The surface covered by the binder in this example was a largely hydrophobic patch of β-strands, bordered by loops and charged residues, on a SPOR domain-containing protein from an unclassified Nitrosomonas. The binder was a helical miniprotein of 65 residues. Every structure and outcome described here was computed, with each verdict resting on a predicted interface and none on a laboratory measurement.

Target sequence, possibly one domain of the protein: MIIQLESNQTNKVHITQSYLEEIRLLPSRVACLKWGNLFGIDLQRIKNNISELELDSYLSELPAGEIIVYWVYIPSSKTEREIKRQINKLQKFNIPYQYIQNNEHSQWHNAISFGMLRERSLATQLIEELKSKGILNVNMRRLSLEQVKFVIREPTKEVKEKIFMLAQQFPDSKLEITECERF

Starting binder sequence: MLDEYFFSLREQAKILFYIFSEGKYDESDYRSMLDFYRQVAELNPSYREEYERFKEYIEKKFGRR

Co-folded model of the target and the binder:
């Protein structure tokens, strides 16, 4: 026997005229909190805290674009003697550098970083400057990090306070009180 | 101006450590980045204030050394 969904098409939801009028009266724009831009380890930590505070149902996660940076570096060398020679040269020319030793199993162990730049042309300029001083084997790597923004629609006083307290732990982020579409 | 040239030094450290250390950072990593900031600030004094703030942050986090 086929269940007759058509005979039940009077709908278990009876939409009355007053119900439709209540929907029309709802404001199309509501109070919102926008929190971001967040990426990387901070985003992971925030998601964990959101779950622990039972805020998951109040937050919408929106993509907020990508951070594109150009990392200028010398790749890892296998000999400590060669690394020492390179560092001595960098010190002689007073070139800022960071020697990376934070994880001996990383492919970046013993690499030398010259920093990250927002524009490719600036990274190219830095590489040419290094080359002019005899610093060779300098690479550029384009890195892309996805950013996220959280939107909280119609937050209660309690939810606002929780988000405010949490956001203080992430001072690079921005918490904004604004208006947004209801949906 | 140089803020536009370098992504904020603090954000740069976060990106670098996130990408290349799998999220494990110890005091030596932070002090290595602080030393990089010191070198930059010596060449470009407009970074002196950011260096001093990052130094304060590290000293609060790990104590003075």
């Amino acid at each position: 026997m086929i269940i007759q969904l058509e005979s039940n098409q009077t709908n278990k939801v009876h939409i009355t005229q007053s119900y439709l009028e209540e929907i029309r009266l709802l404001p199309s724009r509501v109070a919102c909190l926008k929190w971001g831009n967040l990426f990387g380890i901070d985003l992971q930590r925030i998601k964990n805290n959101i779950s622990e505070l039972e805020l998951d149902s109040y937050l919408s996660e929106l993509p907020a674009g990508e951070i594109i940076v150009y990392w200028v570096y010398i790749p890892s060398s296998k000999t400590e003697r060669e690394i020492k020679r390179q560092i001595n040269k960098l010190q002689k020319f007073n070139i800022p550098y960071q020697y990376i030793q934070n994880n001996e199993h990383s492919q970046w162990h013993n690499a030398i970083s010259f920093g990250m730049l927002r524009e490719r042309s600036l990274a190219t300029q830095l590489i040419e400057e290094l080359k002019s001083k005899g610093i060779l084997n300098v690479n550029m790597r384009r890195l892309s990090l996805e950013q996220v923004k959280f939107v909280i629609r119609e937050p209660t006083k309690e939810v606002k306070e929780k988000i405010f307290m949490l956001a203080q732990q992430f001072p690079d982020s921005k918490l904004e009180i604004t208006e947004c579409e209801r949906f | 101006m140089l803020d536009e040239y370098f992504f904020s030094l603090r954000e740069q450290a976060k990106i670098l450590f996130y990408i290349f250390s799998e999220g494990k950072y110890d005091e030596s990593d932070y002090r290595s980045m602080l030393d990089f900031y010191r070198q930059v600030a010596e060449l470009n004094p407009s970074y002196r204030e950011e260096y001093e703030r990052f130094k304060e942050y590290i000293e609060k986090k790990f104590g003075r050394r």

The binder's N-terminal loop lay near target Ile67, Leu117 and Arg118. Its first helix set nonpolar side chains against target Phe39, Trp71 and Met116 and made salt bridges to target Asp42 and Asp172. Its second helix covered target Pro96, Tyr97 and Gln98. Each mutant carried one replacement and was compared with the working design, the best sequence found up to that point.

Glu11His, in the first helix, was expected to give a weaker binder and was discarded. The glutamate had only grazed target Asp172, whereas the histidine lay against target Phe39, and the binder shifted on the surface. Binder Gln12 traded its hydrogen bond to the backbone of target Met116 for one to Ser113. Binder Ile19 and Phe36 lost target Leu143 and Phe114, respectively. These losses may have outweighed the contacts gained near the binder's N-terminus.

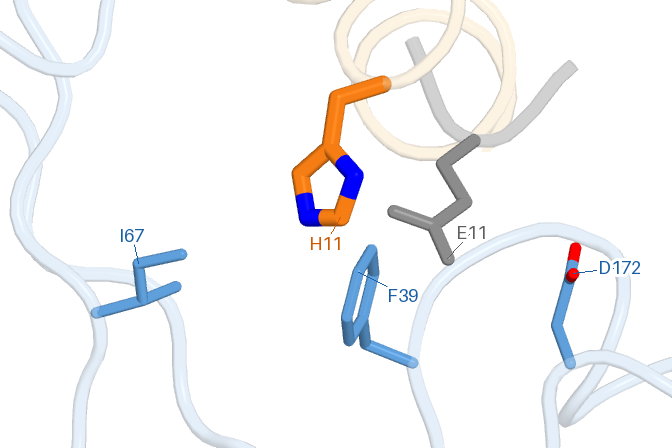
Glu11His, with the old side chain in gray, the new one in orange, and target Phe39, Ile67 and Asp172 in blue. The close-ups each come from a single predicted structure, whose polar contacts are dashed; the text counts only contacts that most of the models share.

Gln12His, at the next position, left predicted binding about the same. Like glutamine, histidine rested on target Gly115 and Met116 and hydrogen-bonded to the Met116 backbone. It appeared to be an adequate polar substitute, although binder Leu16 lost contact with target Trp71. Mutants that merely tied, as this one did, were not carried forward.

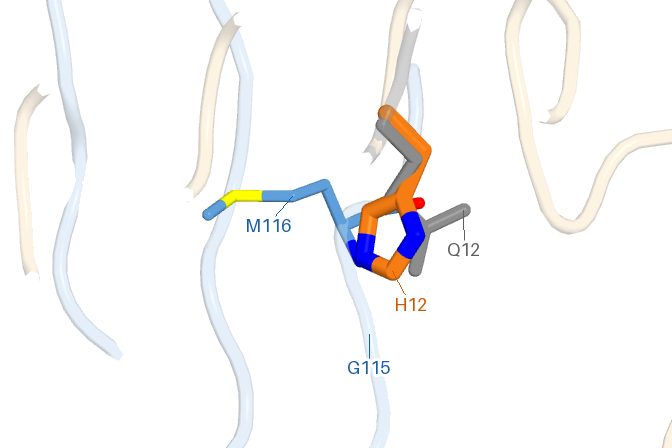
Gln12His beside target Gly115 and Met116.

The Gln12Asp mutant was expected to be neither a stronger nor a weaker binder. The shorter, negatively charged side chain gave up the contacts with target Gly115 and Met116, including the hydrogen bond, and formed a salt bridge with target Arg118. One polar interaction plausibly compensated for the other.

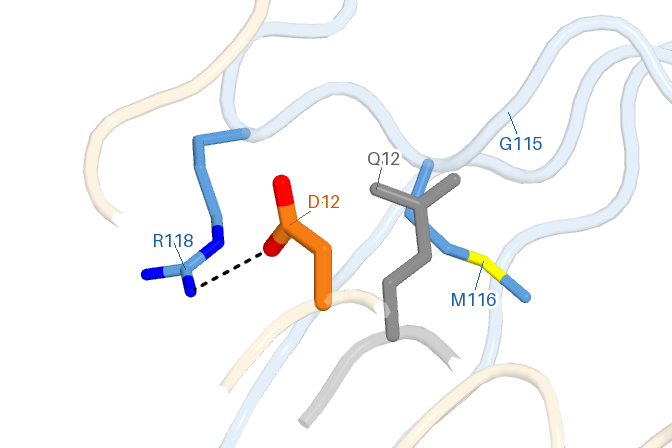
Gln12Asp with target Gly115, Met116 and Arg118.

In the second helix, Met33Leu made no appreciable difference to predicted binding. Both the flexible methionine and the branched leucine leaned on target Gln98, which suggested that either nonpolar shape could serve there. Elsewhere, binder Leu16 parted from target Trp71 without evident cost.

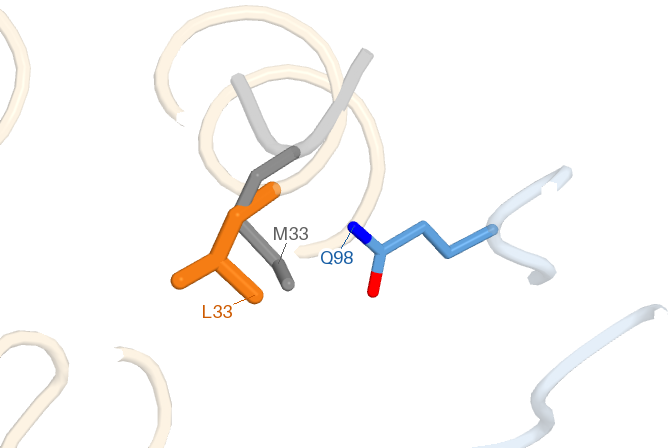
Met33Leu next to target Gln98.

With Gln12Leu, the binder was expected to be about as strong as the working design. Leucine stayed against target Met116 but lost Gly115, and its side chain could not make the hydrogen bond. Since glutamine, histidine, aspartate and leucine all fared alike, that bond seemed dispensable in this background.

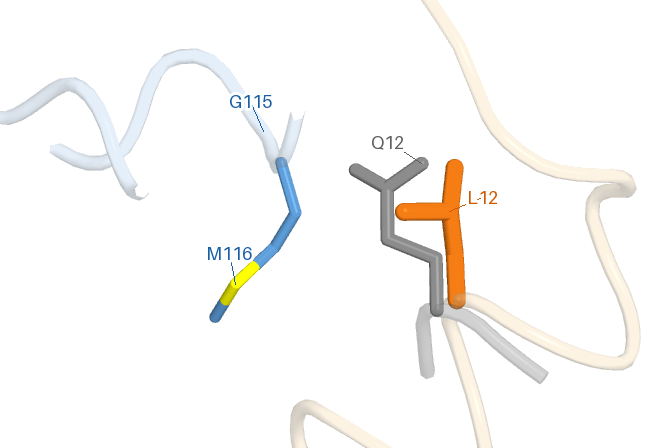
Gln12Leu alongside target Gly115 and Met116.

Phe7Ile, in the N-terminal loop, yielded a binder of similar predicted strength. The aromatic ring had touched target Ile67 and Arg118, while the smaller isoleucine touched Val69 and Arg118. Exchanging one aliphatic partner for its neighbor was apparently an even trade.

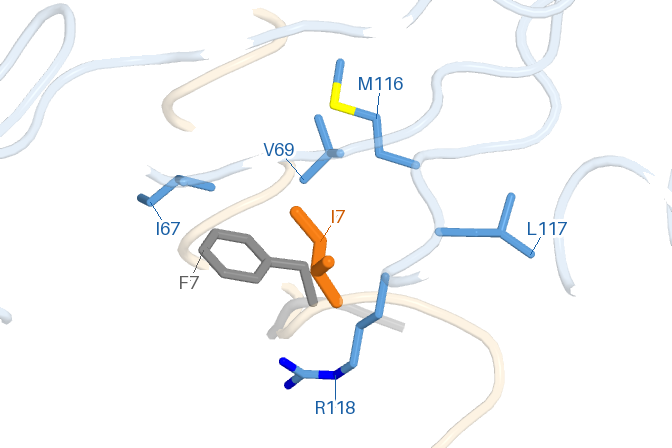
Phe7Ile among target Ile67, Val69, Met116, Leu117 and Arg118.

Leu43Met, in the second helix, had little effect on expected affinity. Methionine covered the nonpolar ring of target Pro96, as leucine had, so the local chemistry changed little. A new contact between binder Glu11 and target Phe39 brought no discernible advantage.

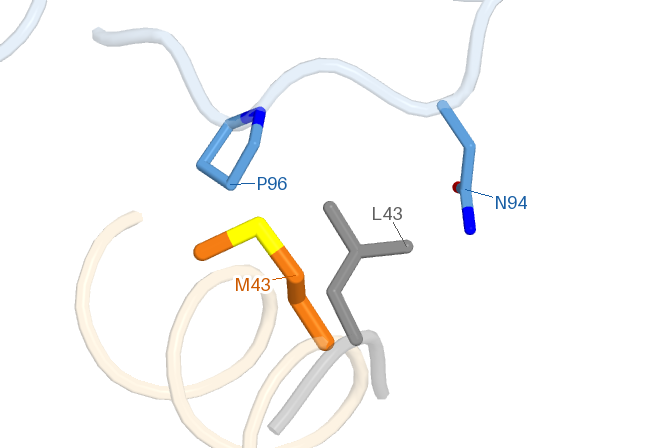
Leu43Met near target Asn94 and Pro96.

The Phe7Leu mutant was expected to be a comparable binder. Like isoleucine, leucine exchanged target Ile67 for Val69 and kept Arg118, and binder Lys14 also reached target Ile41. Position 7 thus did not seem to require an aromatic ring.

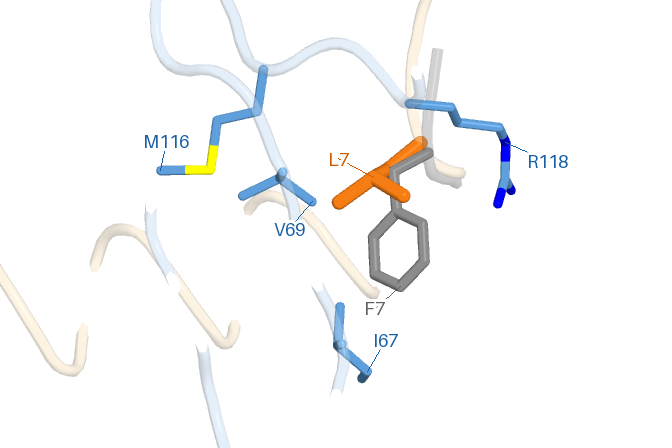
Phe7Leu with target Ile67, Val69, Met116 and Arg118.

Phe20Met, toward the end of the first helix, left modelled binding essentially unchanged. Phenylalanine had met target Trp108, and methionine met Ile100 instead. Binder Asp29 gained a hydrogen bond to target Asn102, while binder Lys14 lost its packing against target Asp42. The long, flexible side chain may have been tolerated because it still reached a hydrophobic partner.

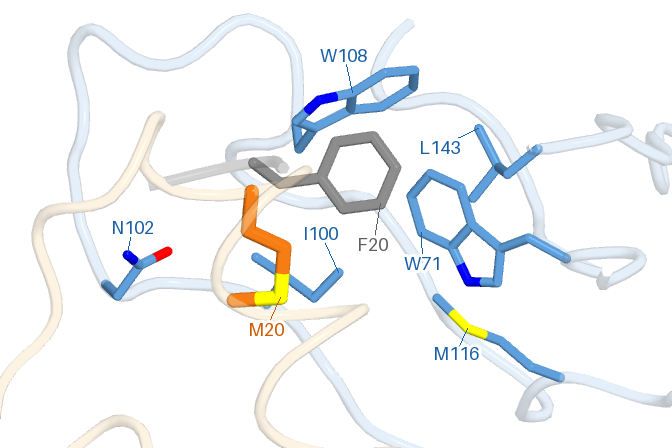
Phe20Met amid target residues including Trp71, Ile100 and Trp108.

Asp3Ile, in the N-terminal loop, was expected to give a stronger binder, and this mutant became the working design. The aspartate had no consistent partner on the target, and the isoleucine only brushed target Pro96. Binder Glu11 gained contact with target Phe39 as binder Lys14 lost it. These small differences did not explain the gain, though replacing a charge with a β-branched, nonpolar side chain may have altered how the loop settled.

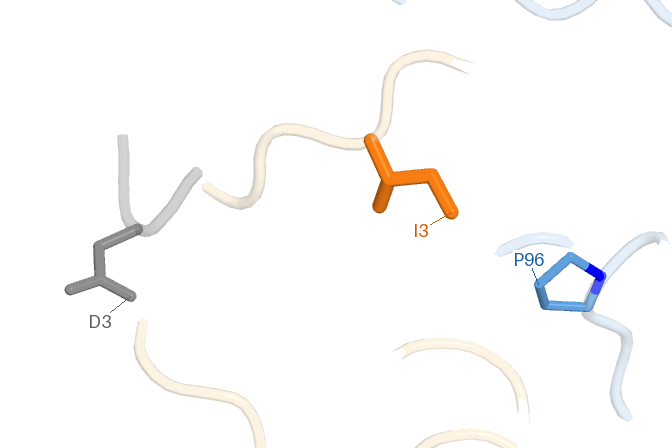
Asp3Ile near target Pro96, with the old binder superimposed on the new pose.

Met1Val, at the tip of that loop, was predicted to bind about as well as the new working design. Methionine had lain on target Ile95 and Leu126, whereas the shorter valine lay on Glu129. Binder Tyr5 gained a hydrogen bond to the backbone of target Phe114, and binder Phe6 reached target Leu122, perhaps offsetting the lost hydrophobic contacts. Met1 was retained.

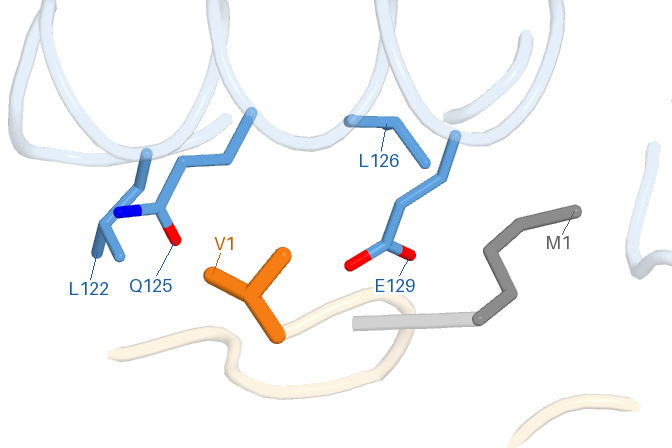
Met1Val with target Leu122, Gln125, Leu126 and Glu129, the old binder overlaid on the new pose.

Glu11His, now made in the presence of Ile3, produced no clear change in expected binding and was not kept. Both side chains contacted target Phe39. Binder Ile15, Tyr18 and Tyr25 lost contact with target Phe39, Gly40 and Ile41, respectively, with no evident penalty. The earlier setback therefore seemed to reflect that background and its shift in pose, more than any strict need for glutamate.

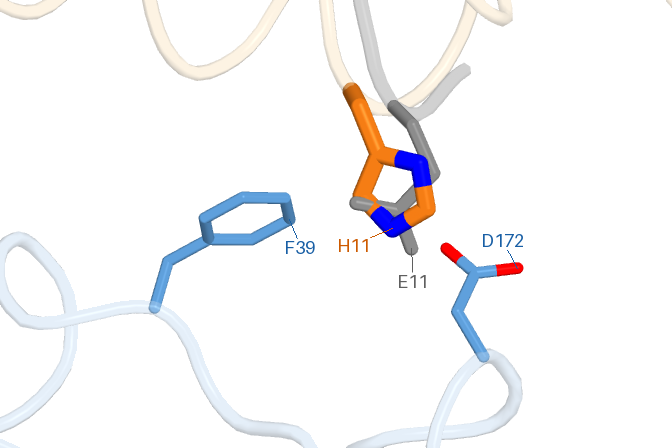
Glu11His beside target Phe39 and Asp172.

The Phe20Ala mutant was expected to be a weaker binder and was set aside. In this working design, the ring nestled among target Trp71, Ile100 and Trp108, and the residue's backbone hydrogen-bonded to target Ser106. Alanine made only a hydrogen bond from its backbone to target Asn102. Its methyl group was probably too small to fill the hydrophobic site. Together with the earlier tolerance of methionine, this pointed to a need for nonpolar bulk.

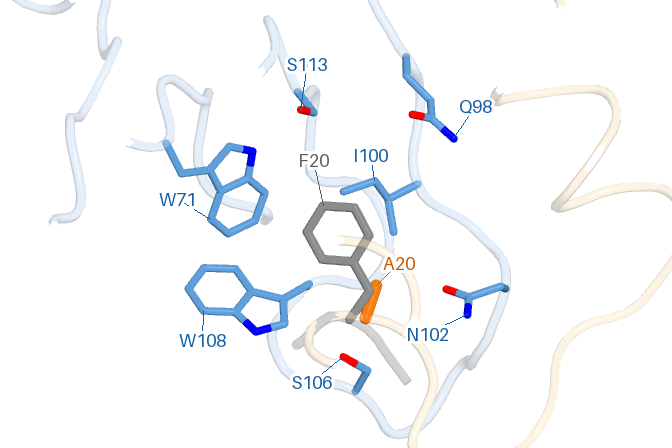
Phe20Ala with target residues including Trp71, Ile100, Asn102, Ser106 and Trp108.

When Phe7Ile was added to Asp3Ile, the result was expected to be a stronger binder, and it became the working design. Phenylalanine had touched target Ile67 and Val69 in this background. Isoleucine fitted against target Val69, Met116, Leu117 and Arg118, and its backbone hydrogen-bonded to that of Met116. Because β-branched residues favor extended conformations, it may have helped the loop align with the target strand. That bond had not formed when the same replacement was made with Asp3 present, so the benefit probably depended on the altered loop. Elsewhere, binder Glu11 gained a salt bridge to target Arg118, and binder Leu2 and Lys14 reached target Leu126 and Phe39, respectively, although binder Phe20 lost target Trp71.

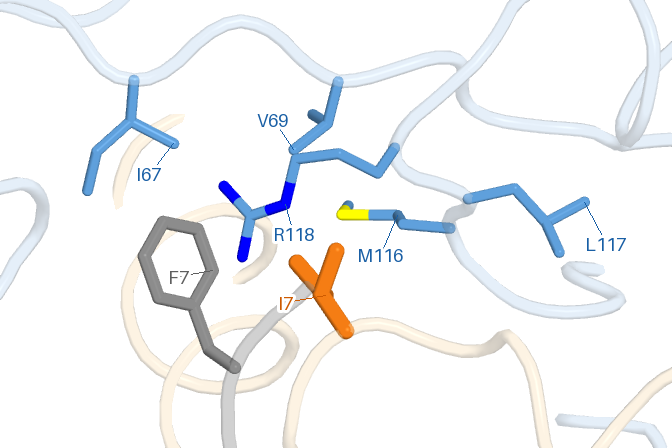
Phe7Ile alongside target Ile67, Val69, Met116, Leu117 and Arg118.

Asp29Asn, in the second helix, left predicted affinity much as it was and was not adopted. Aspartate had rested against target Asn102, while asparagine made only glancing contact with target Gln98 and Gln101. Neither the charge nor the original contact appeared to contribute much at this polar edge.

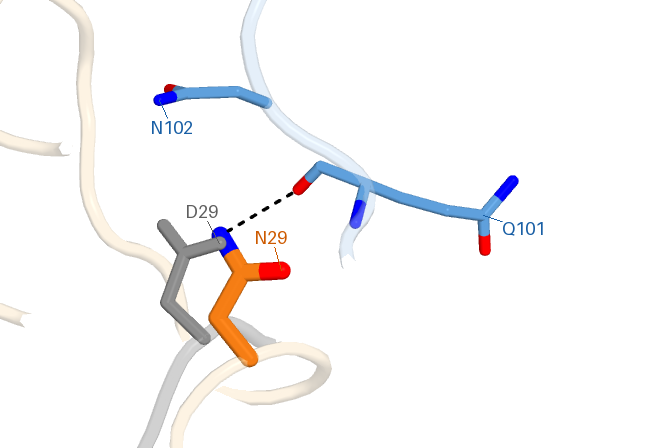
Asp29Asn near target Gln101 and Asn102.

Tyr18Glu, in the first helix, was expected to make a weaker binder, so tyrosine stayed. Its broad ring had spanned target Gly40, Ile41, Gln44 and Leu145. Glutamate kept Gly40 and hydrogen-bonded to the Ile41 backbone, but a carboxylate was probably a poor cover for this partly nonpolar surface. Contacts also rearranged farther away: binder Leu2, Tyr5 and Phe6 lost target Leu126, Leu122 and Leu117, respectively, and new contacts by binder Met1, Tyr5 and Phe20 apparently did not compensate.

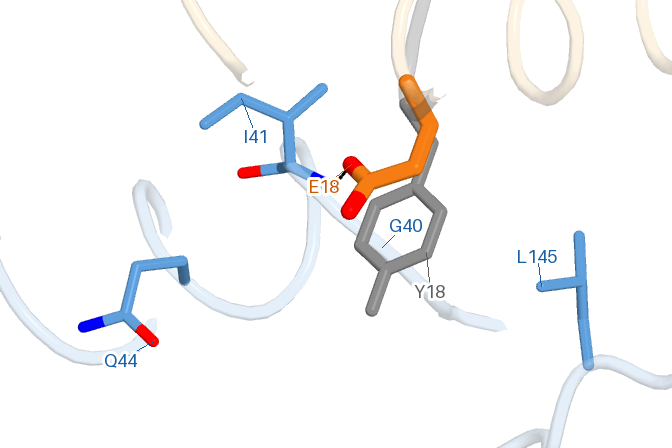
Tyr18Glu with target Gly40, Ile41, Gln44 and Leu145.

For Tyr5Phe, in the N-terminal loop, the prediction was a binder of about equal strength. Either ring sat against target Leu122, suggesting that the tyrosine hydroxyl added little. The working design kept Tyr5.

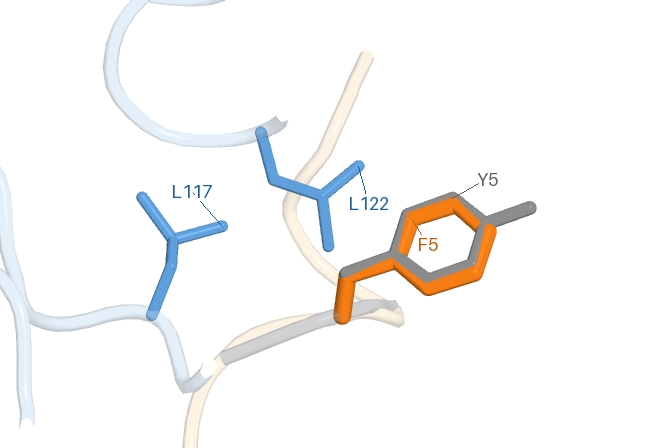
Tyr5Phe beside target Leu117 and Leu122.

The Phe36Met mutant, altered in the second helix, was expected to be a much weaker binder and was rejected. Phenylalanine had been seated against target Pro96, Tyr97, Gln98 and Phe114. With methionine, the binder could not be placed reliably on the target, so no new contacts could be assigned. The rigid, flat ring may have anchored the helix among the proline and aromatic residues in a way that a flexible chain could not.

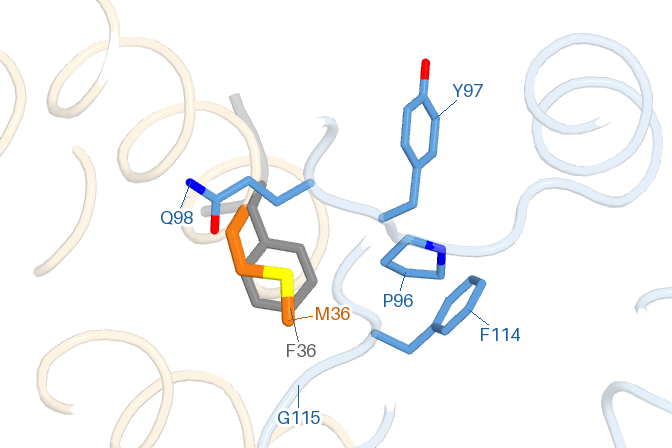
Phe36Met superimposed on the earlier design's pose, with target Pro96, Tyr97, Gln98, Phe114 and Gly115.

The best design overall was Asp3Ile + Phe7Ile. It was expected to be a much stronger binder than the starting sequence, and its interface was predicted with confidence.

Final binder sequence: MLIEYFISLREQAKILFYIFSEGKYDESDYRSMLDFYRQVAELNPSYREEYERFKEYIEKKFGRR

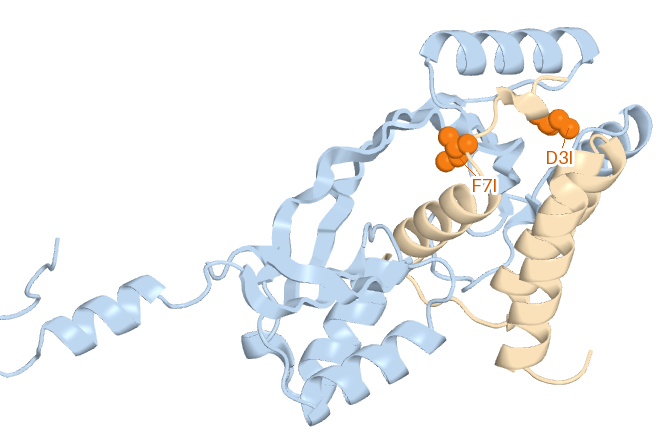
The final complex, with the target in pale blue, the binder in pale orange, and the side chains that differ from the start as orange spheres.

Against this target, the predictions favored large, mostly nonpolar side chains at three helical positions of the binder: an aromatic ring at 36 against target Pro96, Tyr97 and Phe114, tyrosine at 18 over target Gly40, Ile41 and Leu145, and hydrophobic bulk at 20 beside target Ile100 and Trp108. Binder Ile15, Leu16 and Ile19 covered the hydrophobic center, and binder Arg10 and Lys14 paired with acidic target residues, although none of these was tested by replacement. In the N-terminal loop, the predictions favored isoleucine at 3 and, with that in place, isoleucine at 7, lying along target Met116 to Arg118.

Binder positions 1, 5, 12, 29, 33 and 43 accepted the alternatives tried without improving, and histidine at 11 was at best neutral. The changes to avoid, by these predictions, were shrinking position 20 to alanine, putting glutamate in place of the ring at 18 and, above all, exchanging the ring at 36 for a flexible chain, even one as hydrophobic as methionine.